A binder for this site on a bacterial VOC family protein faces a mixed chemical problem. Aromatic and aliphatic side chains lie among charged ones, on a surface made of strands and loops. Covering the nonpolar groups releases water, but any polar group buried along with them needs a new partner.

The target sequence is: MGDAIGTVGAVVINVADYEAEKAFWGAFLGTGILREFPGICWFEPQHEGGVCVALQQSDAPGDTGGRVHLDTGVADIAEARARIEELGGSHVEDHEIMGFRWAIMADPEGNRFCIASGEG

The starting design, a minibinder of 94 residues, is: GIEELPILWKSPKRASKKVLKEIRKVIEKYAKKFGLIEGEIKITQRRRGKRTLVIIEMTYRLKNKKLSQQEIIKLLQGFLRVIGKEIDRLLANQ

Predicted structure:
Amino acid sequence: MGDAIGTVGAVVINVADYEAEKAFWGAFLGTGILREFPGICWFEPQHEGGVCVALQQSDAPGDTGGRVHLDTGVADIAEARARIEELGGSHVEDHEIMGFRWAIMADPEGNRFCIASGEG
Amino acid sequence: GIEELPILWKSPKRASKKVLKEIRKVIEKYAKKFGLIEGEIKITQRRRGKRTLVIIEMTYRLKNKKLSQQEIIKLLQGFLRVIGKEIDRLLANQ
């Protein structure tokens, strides 16, 4: 058990023009695609152990979830939630699909981020 | 909406032929658990320059046709996270 609550796995940028933004970020980062499916991709980290930049298509980027958010991994979601709330964060919502769980949290100023079990 | 879901997954680690077969089994196991059906899985390994990449190209359909786009994204994120953890474990132990 480390001192950190979580580890940032990806910086997710919400975009409307997915193909144009994918071309831009691919050129800027100079990396290939690590993972992709319709409407979302993760670029390879620029160095070993680095975070991924990810693009997620949205019809209205910047609305509820903001234009950029962090995907993070935690050892245990319930424990992490409690520690986040002690620091002044808050819980927004839970998600579960086929037994796989994650949560959307907010920092004290309302910036949303995701936590999931693992590295995020 | 999208009826077929093409999925690309890469790893910057090389894999033995035995591990590639185990990767296929992991994908098939979790695809079933995540309601991904009629799957085609192509796993290749390319040596380019100083890196060898495991490249996994998958095409699946959803058993549940009523999922919204956001639910499909979250489902596939969960699927990729689960198989990614298992694949990383397999690659680390070869």

All structures and effects described here are computed, and none is measured in the laboratory. In the starting model, the binder's first strand runs alongside target residues Ile33 to Pro38, and its second helix lies against target Phe37, Ile40, Trp42 and Phe100. Each candidate is made from the best design so far and compared with it.

## Candidate 1: Gly78 to Thr

Changing Gly78 to Thr in the binder's second helix is predicted to be damaging. The glycine has no stable contact with the target, and the threonine variant cannot be placed on the target with confidence. A branched side chain may crowd this position or suit the helix poorly, but the contacts do not establish a cause. Gly78 stays.

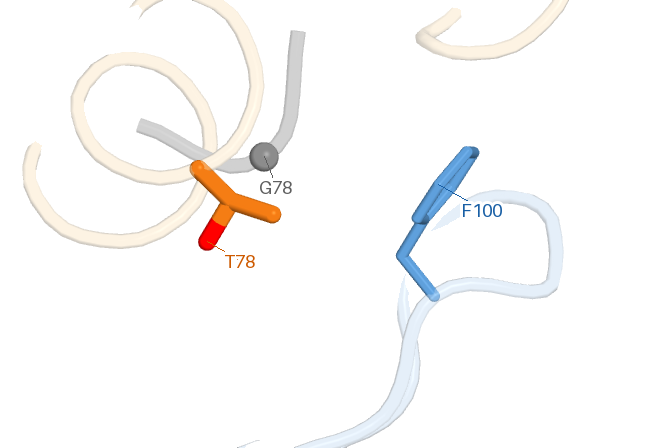
Binder Gly78 to Thr is shown with target Phe100, with the old residue in gray, the new one in orange and the target in blue. Here and below, any dashes link polar atoms that lie close in one sampled model; a bond that most other predictions lack is treated as absent in the text.

## Candidate 2: Arg51 to Lys

Arg51 to Lys, in the binder's third strand, is predicted to be tolerated. The arginine forms a salt bridge with target Glu44, whereas the lysine keeps the positive charge but finds no lasting partner. This particular salt bridge therefore seems to contribute little. With no gain, the substitution is not carried forward.

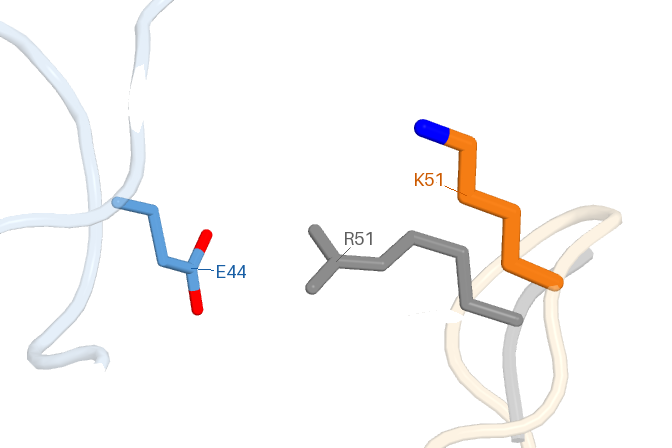
Binder Arg51 to Lys is shown with target Glu44.

## Candidate 3: Lys10 to Glu

In the binder's first strand, Lys10 to Glu is predicted to weaken binding greatly. The lysine rests against target Ile33 and Leu34, hydrogen bonds to the backbone of Ile33, and pairs its own backbone with that of Leu34. With glutamate, no reliable arrangement of the complex emerges. The reversed charge may be repelled by nearby target Glu44, and the shorter side chain may cover less nonpolar surface. Lys10 is retained.

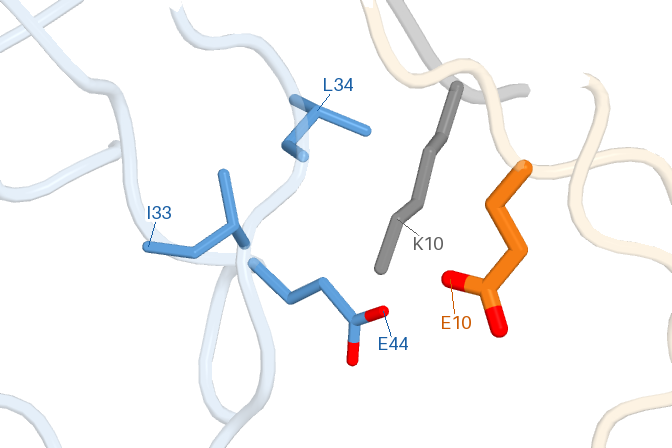
Binder Lys10 to Glu appears with target Ile33, Leu34 and Glu44.

## Candidate 4: Ile2 to Thr

Predicted binding is essentially unchanged by Ile2 to Thr, in the loop at the binder's amino terminus. The isoleucine lies against target Pro38, and the smaller, more polar threonine makes no persistent contact. This peripheral packing appears dispensable, and the starting design remains the best so far.

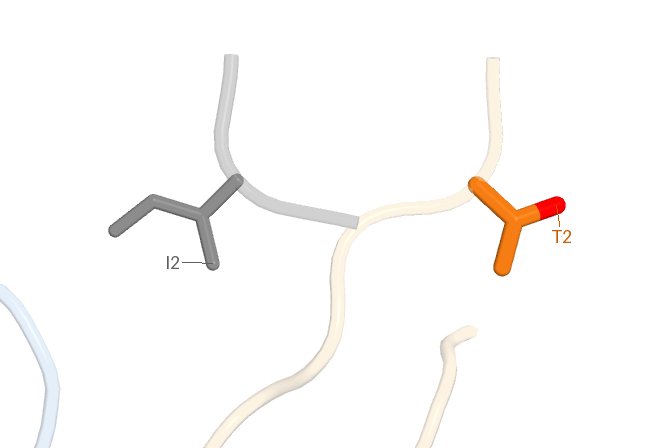
Binder Ile2 to Thr is shown with the old binder laid onto the new pose and no target residue close enough to draw.

## Candidate 5: Leu8 to Val

Leu8 to Val, in the binder's first strand, is predicted to weaken binding. The leucine side chain meets target Ile33 while its backbone hydrogen bonds to that of target Glu36. The valine variant has no dependable placement. Because valine generally suits strands, the likelier explanation is that it is too short to reproduce the leucine's packing. The substitution is dropped.

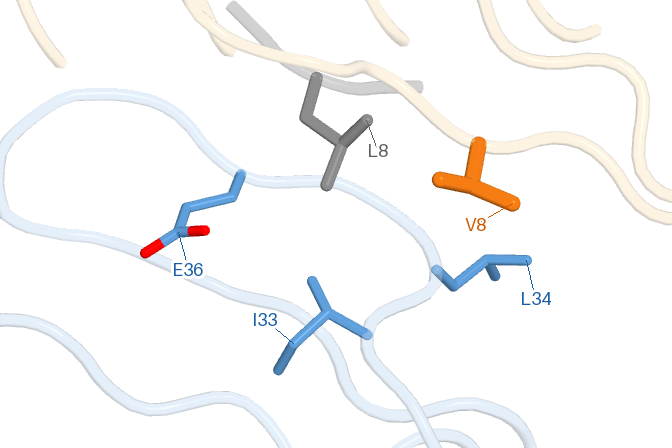
Binder Leu8 to Val, laid onto the earlier design's pose, is shown with target Ile33, Leu34 and Glu36.

## Candidate 6: Lys33 to Arg

The conservative substitution Lys33 to Arg, in the binder's first helix, is predicted to be neutral. Either side chain only grazes target Met98, and the charge is the same, so the interface has little to gain or lose. The binder keeps its lysine.

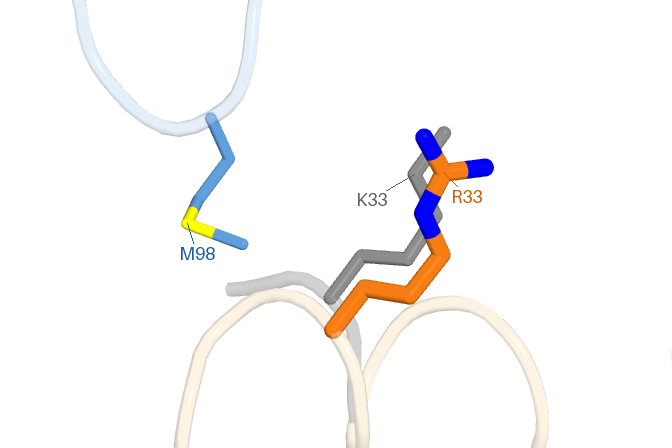
Binder Lys33 to Arg is shown with target Met98.

## Candidate 7: Leu75 to Arg, Gln77 to Met and Lys85 to Arg

Together, Leu75 to Arg, Gln77 to Met and Lys85 to Arg, all in the binder's second helix, are predicted to be damaging. Position 75 is in marginal contact with target Ile97 both before and after. Met77 keeps the glutamine's contact with target Phe37 but exchanges target Ile40 for Trp42, and position 85 shifts from brushing target Ser117 to brushing Glu119.

Placing a charge beside the target's nonpolar Ile97 is one plausible cost, although the combination does not isolate any substitution. The set is discarded.

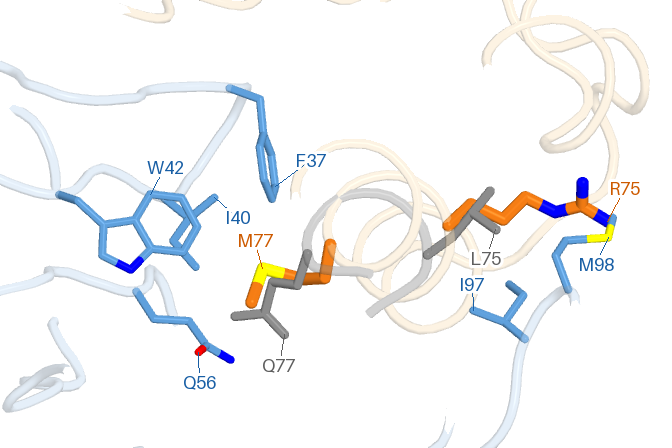
Binder Gln77 to Met and Leu75 to Arg appear with target Phe37, Ile40, Trp42, Gln56, Ile97 and Met98.

## Candidate 8: Lys10 to Asp

Lys10 to Asp is predicted to be severely damaging. The binder's lysine supplies packing and hydrogen bonds at target Ile33 and Leu34, and with aspartate the model settles on no convincing complex. Both acidic replacements thus fare badly, which is consistent with charge repulsion but equally with loss of the long lysine side chain. The starting design stands.

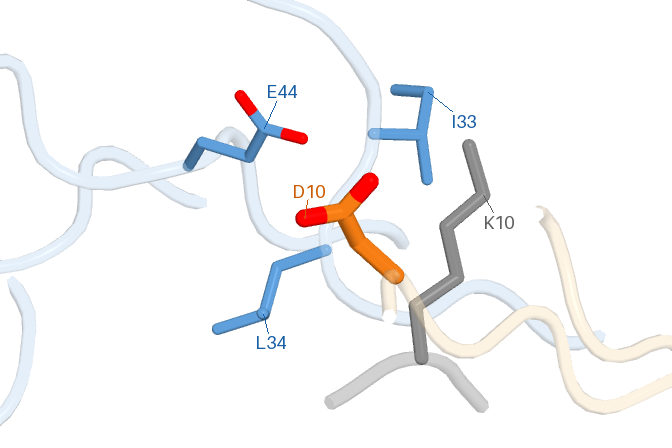
Binder Lys10 to Asp is shown with target Ile33, Leu34 and Glu44.

## Candidate 9: Leu8 to Pro

With Leu8 to Pro in the binder's first strand, predicted binding weakens sharply, and the binder's position becomes uncertain. Proline lacks an amide hydrogen and restricts the backbone, so it probably disrupts the pairing with target Glu36 as well as the packing against target Ile33. That would explain why it costs more than valine, which can still pair normally. Leu8 stays.

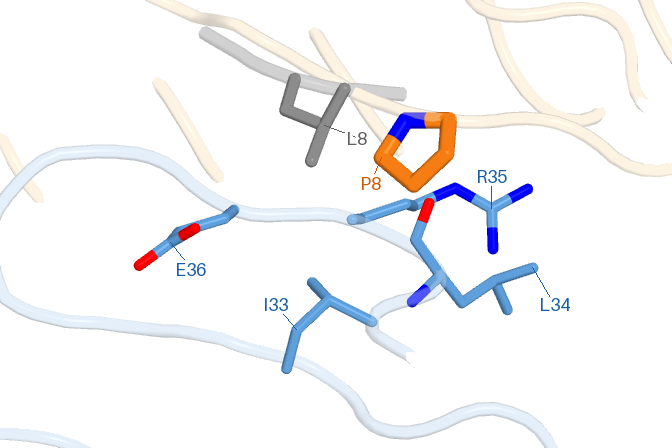
Binder Leu8 to Pro, laid onto the earlier design's pose, appears with target Ile33, Leu34, Arg35 and Glu36.

## Candidate 10: Lys10 to Ser, Phe34 to Ala and Arg51 to Asn

Combining Lys10 to Ser, Phe34 to Ala and Arg51 to Asn in the binder is predicted to weaken binding. Each shortens a side chain at the interface: the lysine contacts target Ile33 and Leu34, the phenylalanine in the first helix contacts target Met98, and the arginine pairs with target Glu44. The resulting complex is too uncertain to assign new contacts, and the loss cannot be apportioned among the substitutions. None is kept.

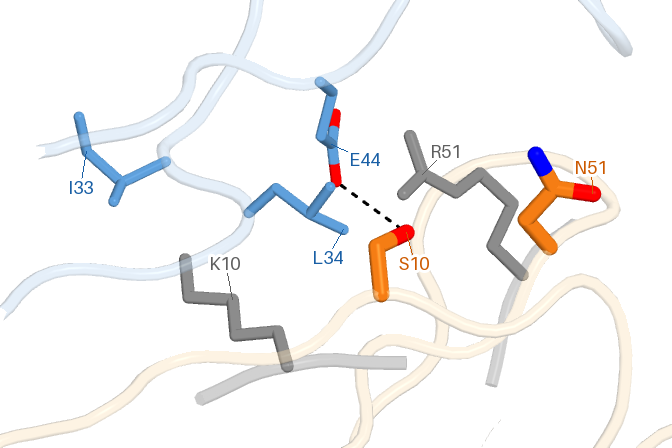
Binder Lys10 to Ser and Arg51 to Asn are shown with target Ile33, Leu34 and Glu44.

## Candidate 11: Arg81 to Val

Arg81 to Val, in the binder's second helix, is predicted to be tolerated. The arginine lies against target Phe100, whereas the valine has no consistent contact, and the neighboring binder Val82 also loses touch with that ring. These contacts seem to offer little net benefit in the starting design, which remains the best so far.

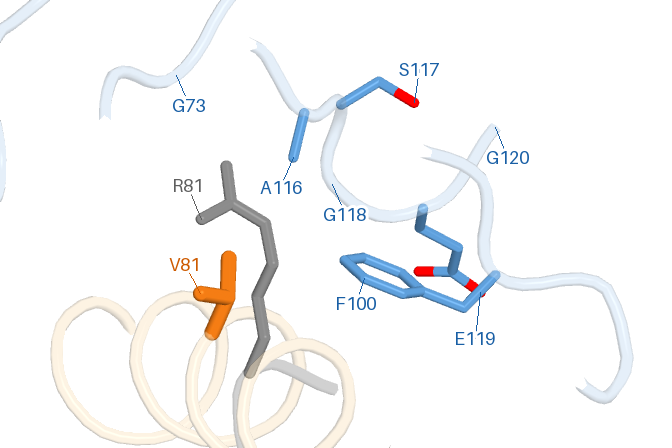
Binder Arg81 to Val appears with target residues including Phe100, Ser117 and Glu119.

## Candidate 12: Phe34 to Trp

Changing Phe34 to Trp in the binder's first helix is predicted to be damaging. The phenylalanine sits against target Met98, while the tryptophan meets target Phe100 instead. The larger ring system may fit poorly beside the methionine, with the new aromatic contact failing to compensate. Phe34 is retained.

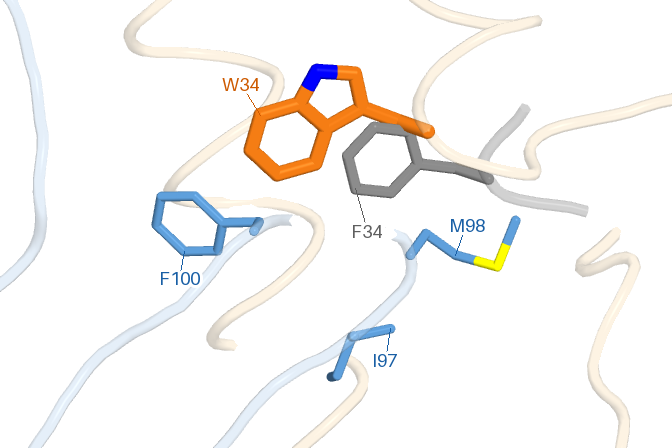
Binder Phe34 to Trp is shown with target Ile97, Met98 and Phe100.

## Candidate 13: Trp9 to Phe, Ile73 to Met and Gln77 to Met

Trp9 to Phe in the binder's first strand, with Ile73 to Met and Gln77 to Met in its second helix, is predicted to strengthen binding. Phe9 preserves the tryptophan's contact with target Arg35. Where Ile73 only skims target Phe37, Met73 packs against both Phe37 and Gln56. Met77 keeps the glutamine's contacts with target Phe37 and Ile40 and adds Trp42.

Flexible, nonpolar methionines plausibly conform better to this aromatic patch. No single substitution can take the credit, however, and Gln77 to Met is also part of the unfavorable candidate 7. All three are carried forward in what becomes the best design so far.

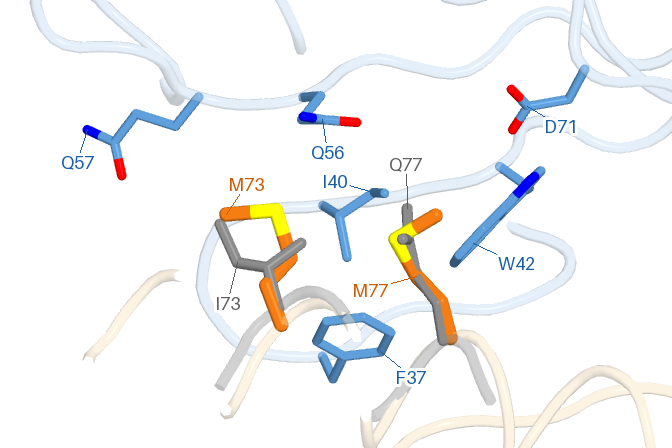
Binder Gln77 to Met and Ile73 to Met appear with target residues including Phe37, Ile40, Trp42 and Gln56.

## Candidate 14: Phe9 to Asn, Met73 to Ile and Val82 to Lys

The binder substitutions Phe9 to Asn, Met73 to Ile and Val82 to Lys are jointly predicted to be highly damaging, and they yield no trustworthy complex. The first removes the ring that lies against target Arg35, and the second removes the methionine that reaches target Phe37 and Gln56. The third adds a charge at a second-helix position that now has no regular target contact. Lost packing on both strand and helix is a reasonable explanation, though the effects cannot be separated. Candidate 13 remains the best design so far.

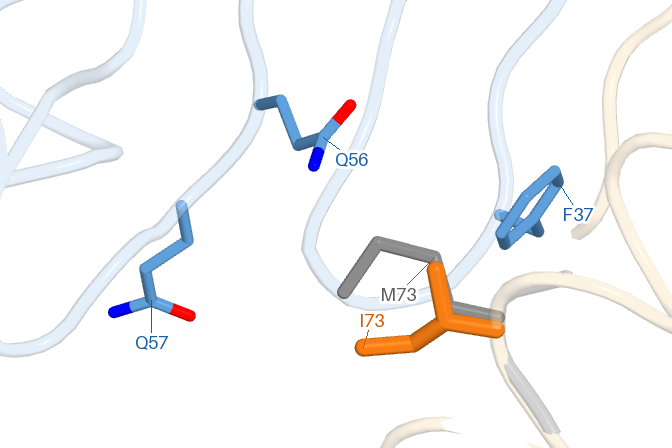
Binder Met73 to Ile, laid onto the earlier design's pose, is shown with target Phe37, Gln56 and Gln57.

## Candidate 15: Leu80 to Ile

In the binder's second helix, Leu80 to Ile is predicted to be advantageous. The leucine contacts target Phe37 and Trp42, whereas the isoleucine retains only Phe37, and binder Met73 loses its own contact with that residue. The contacts therefore do not explain the gain, although a side chain branched nearer the backbone may fit the space better. Ile80 joins the best design so far.

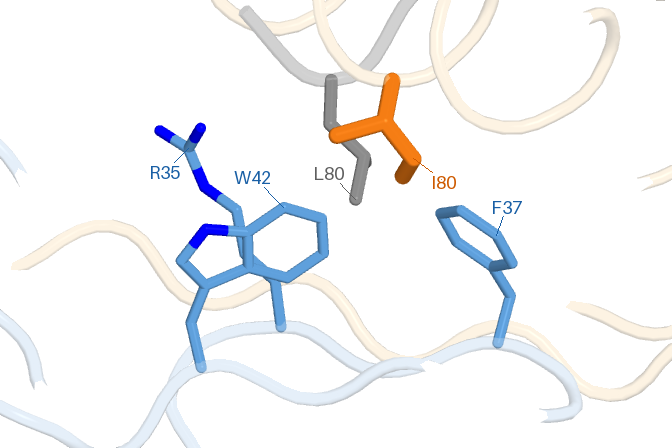
Binder Leu80 to Ile is shown with target Arg35, Phe37 and Trp42.

## Candidate 16: Lys10 to Val

Lys10 to Val brings a large drop in predicted binding. In the best design so far, this binder lysine forms a salt bridge with target Glu44 in addition to its packing and hydrogen bonds at target Ile33 and Leu34. The valine variant cannot be positioned reliably. Since valine is uncharged and suits strands, repulsion alone cannot account for the losses at this position; lysine's combination of reach and positive charge probably matters. Lys10 is kept.

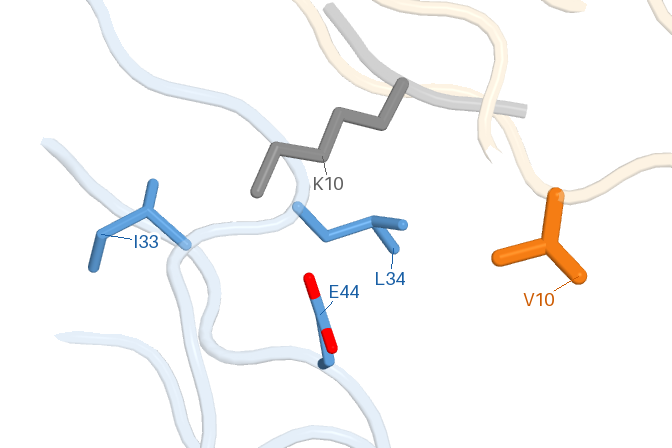
Binder Lys10 to Val, laid onto the earlier design's pose, appears with target Ile33, Leu34 and Glu44.

## Candidate 17: Arg81 to Asn

Arg81 to Asn, in the binder's second helix, is predicted to strengthen binding. Both residues lie against target Phe100, so the contacts leave the reason open. A compact, neutral amide may meet the ring with less loss of mobility than a long arginine. Valine, which loses the contact and gives no gain, fits this reading, although it is assessed in an earlier design. Asn81 is carried forward.

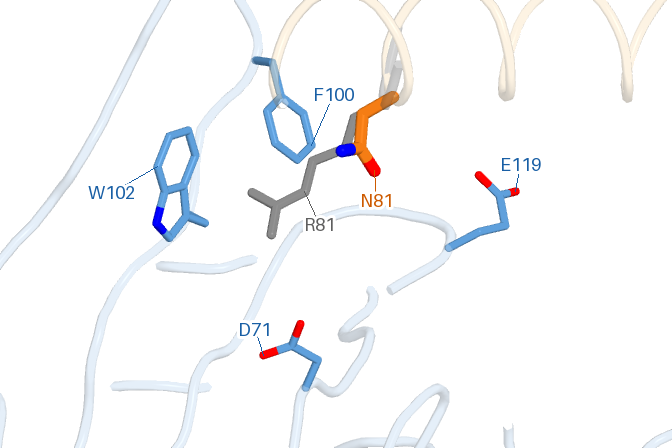
Binder Arg81 to Asn is shown with target Asp71, Phe100, Trp102 and Glu119.

## The resulting design

Candidate 17 is the best design overall and is predicted to bind far better than the starting design. It carries Trp9 to Phe, Ile73 to Met, Gln77 to Met, Leu80 to Ile and Arg81 to Asn, and its interface is modelled with confidence.

Its sequence is: GIEELPILFKSPKRASKKVLKEIRKVIEKYAKKFGLIEGEIKITQRRRGKRTLVIIEMTYRLKNKKLSQQEIMKLLMGFINVIGKEIDRLLANQ

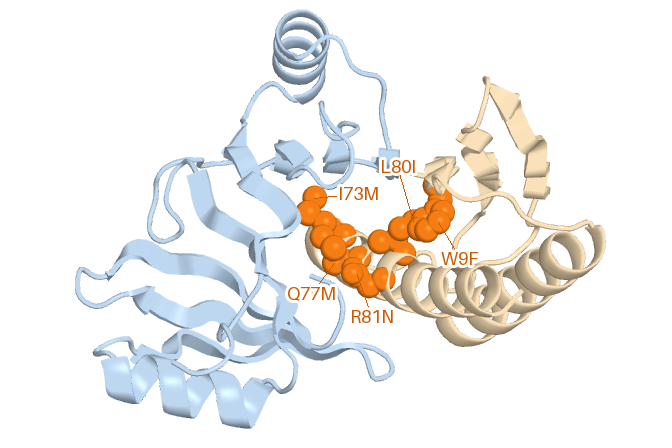
The whole final complex is shown with the target in pale blue, the binder in pale orange and the side chains that differ from the start as orange spheres.

## What the target wants from a binder

The predictions favor a binder strand that pairs with the backbone of target Leu34 and Glu36. Along it, they favor leucine at position 8 against target Ile33, and lysine at position 10, long enough to cover target Ile33 and Leu34 and pair with Glu44. An aromatic ring at position 9 appears to suit target Arg35, though that evidence comes from combined substitutions.

On the binder's second helix, the favored surface is largely nonpolar, with Met73, Leu76, Met77 and Ile80 together covering target Phe37, Ile40 and Trp42, and the small polar Asn81 against target Phe100. Binder Lys74 and Leu75 also meet target Ile97, and binder Lys85 hydrogen bonds to the backbone of target Ser117, but none of these three is tested alone. In the first helix, phenylalanine at position 34 suits target Met98 better than tryptophan does.

The predictions argue against valine or proline at binder position 8, acidic residues or valine at position 10, and threonine in place of Gly78. Binder positions 2, 33 and 51 tolerate the single substitutions tried. Overall, the models favor preserving the paired strand while adjusting the shape of the helix side chains that face the target's aromatic residues.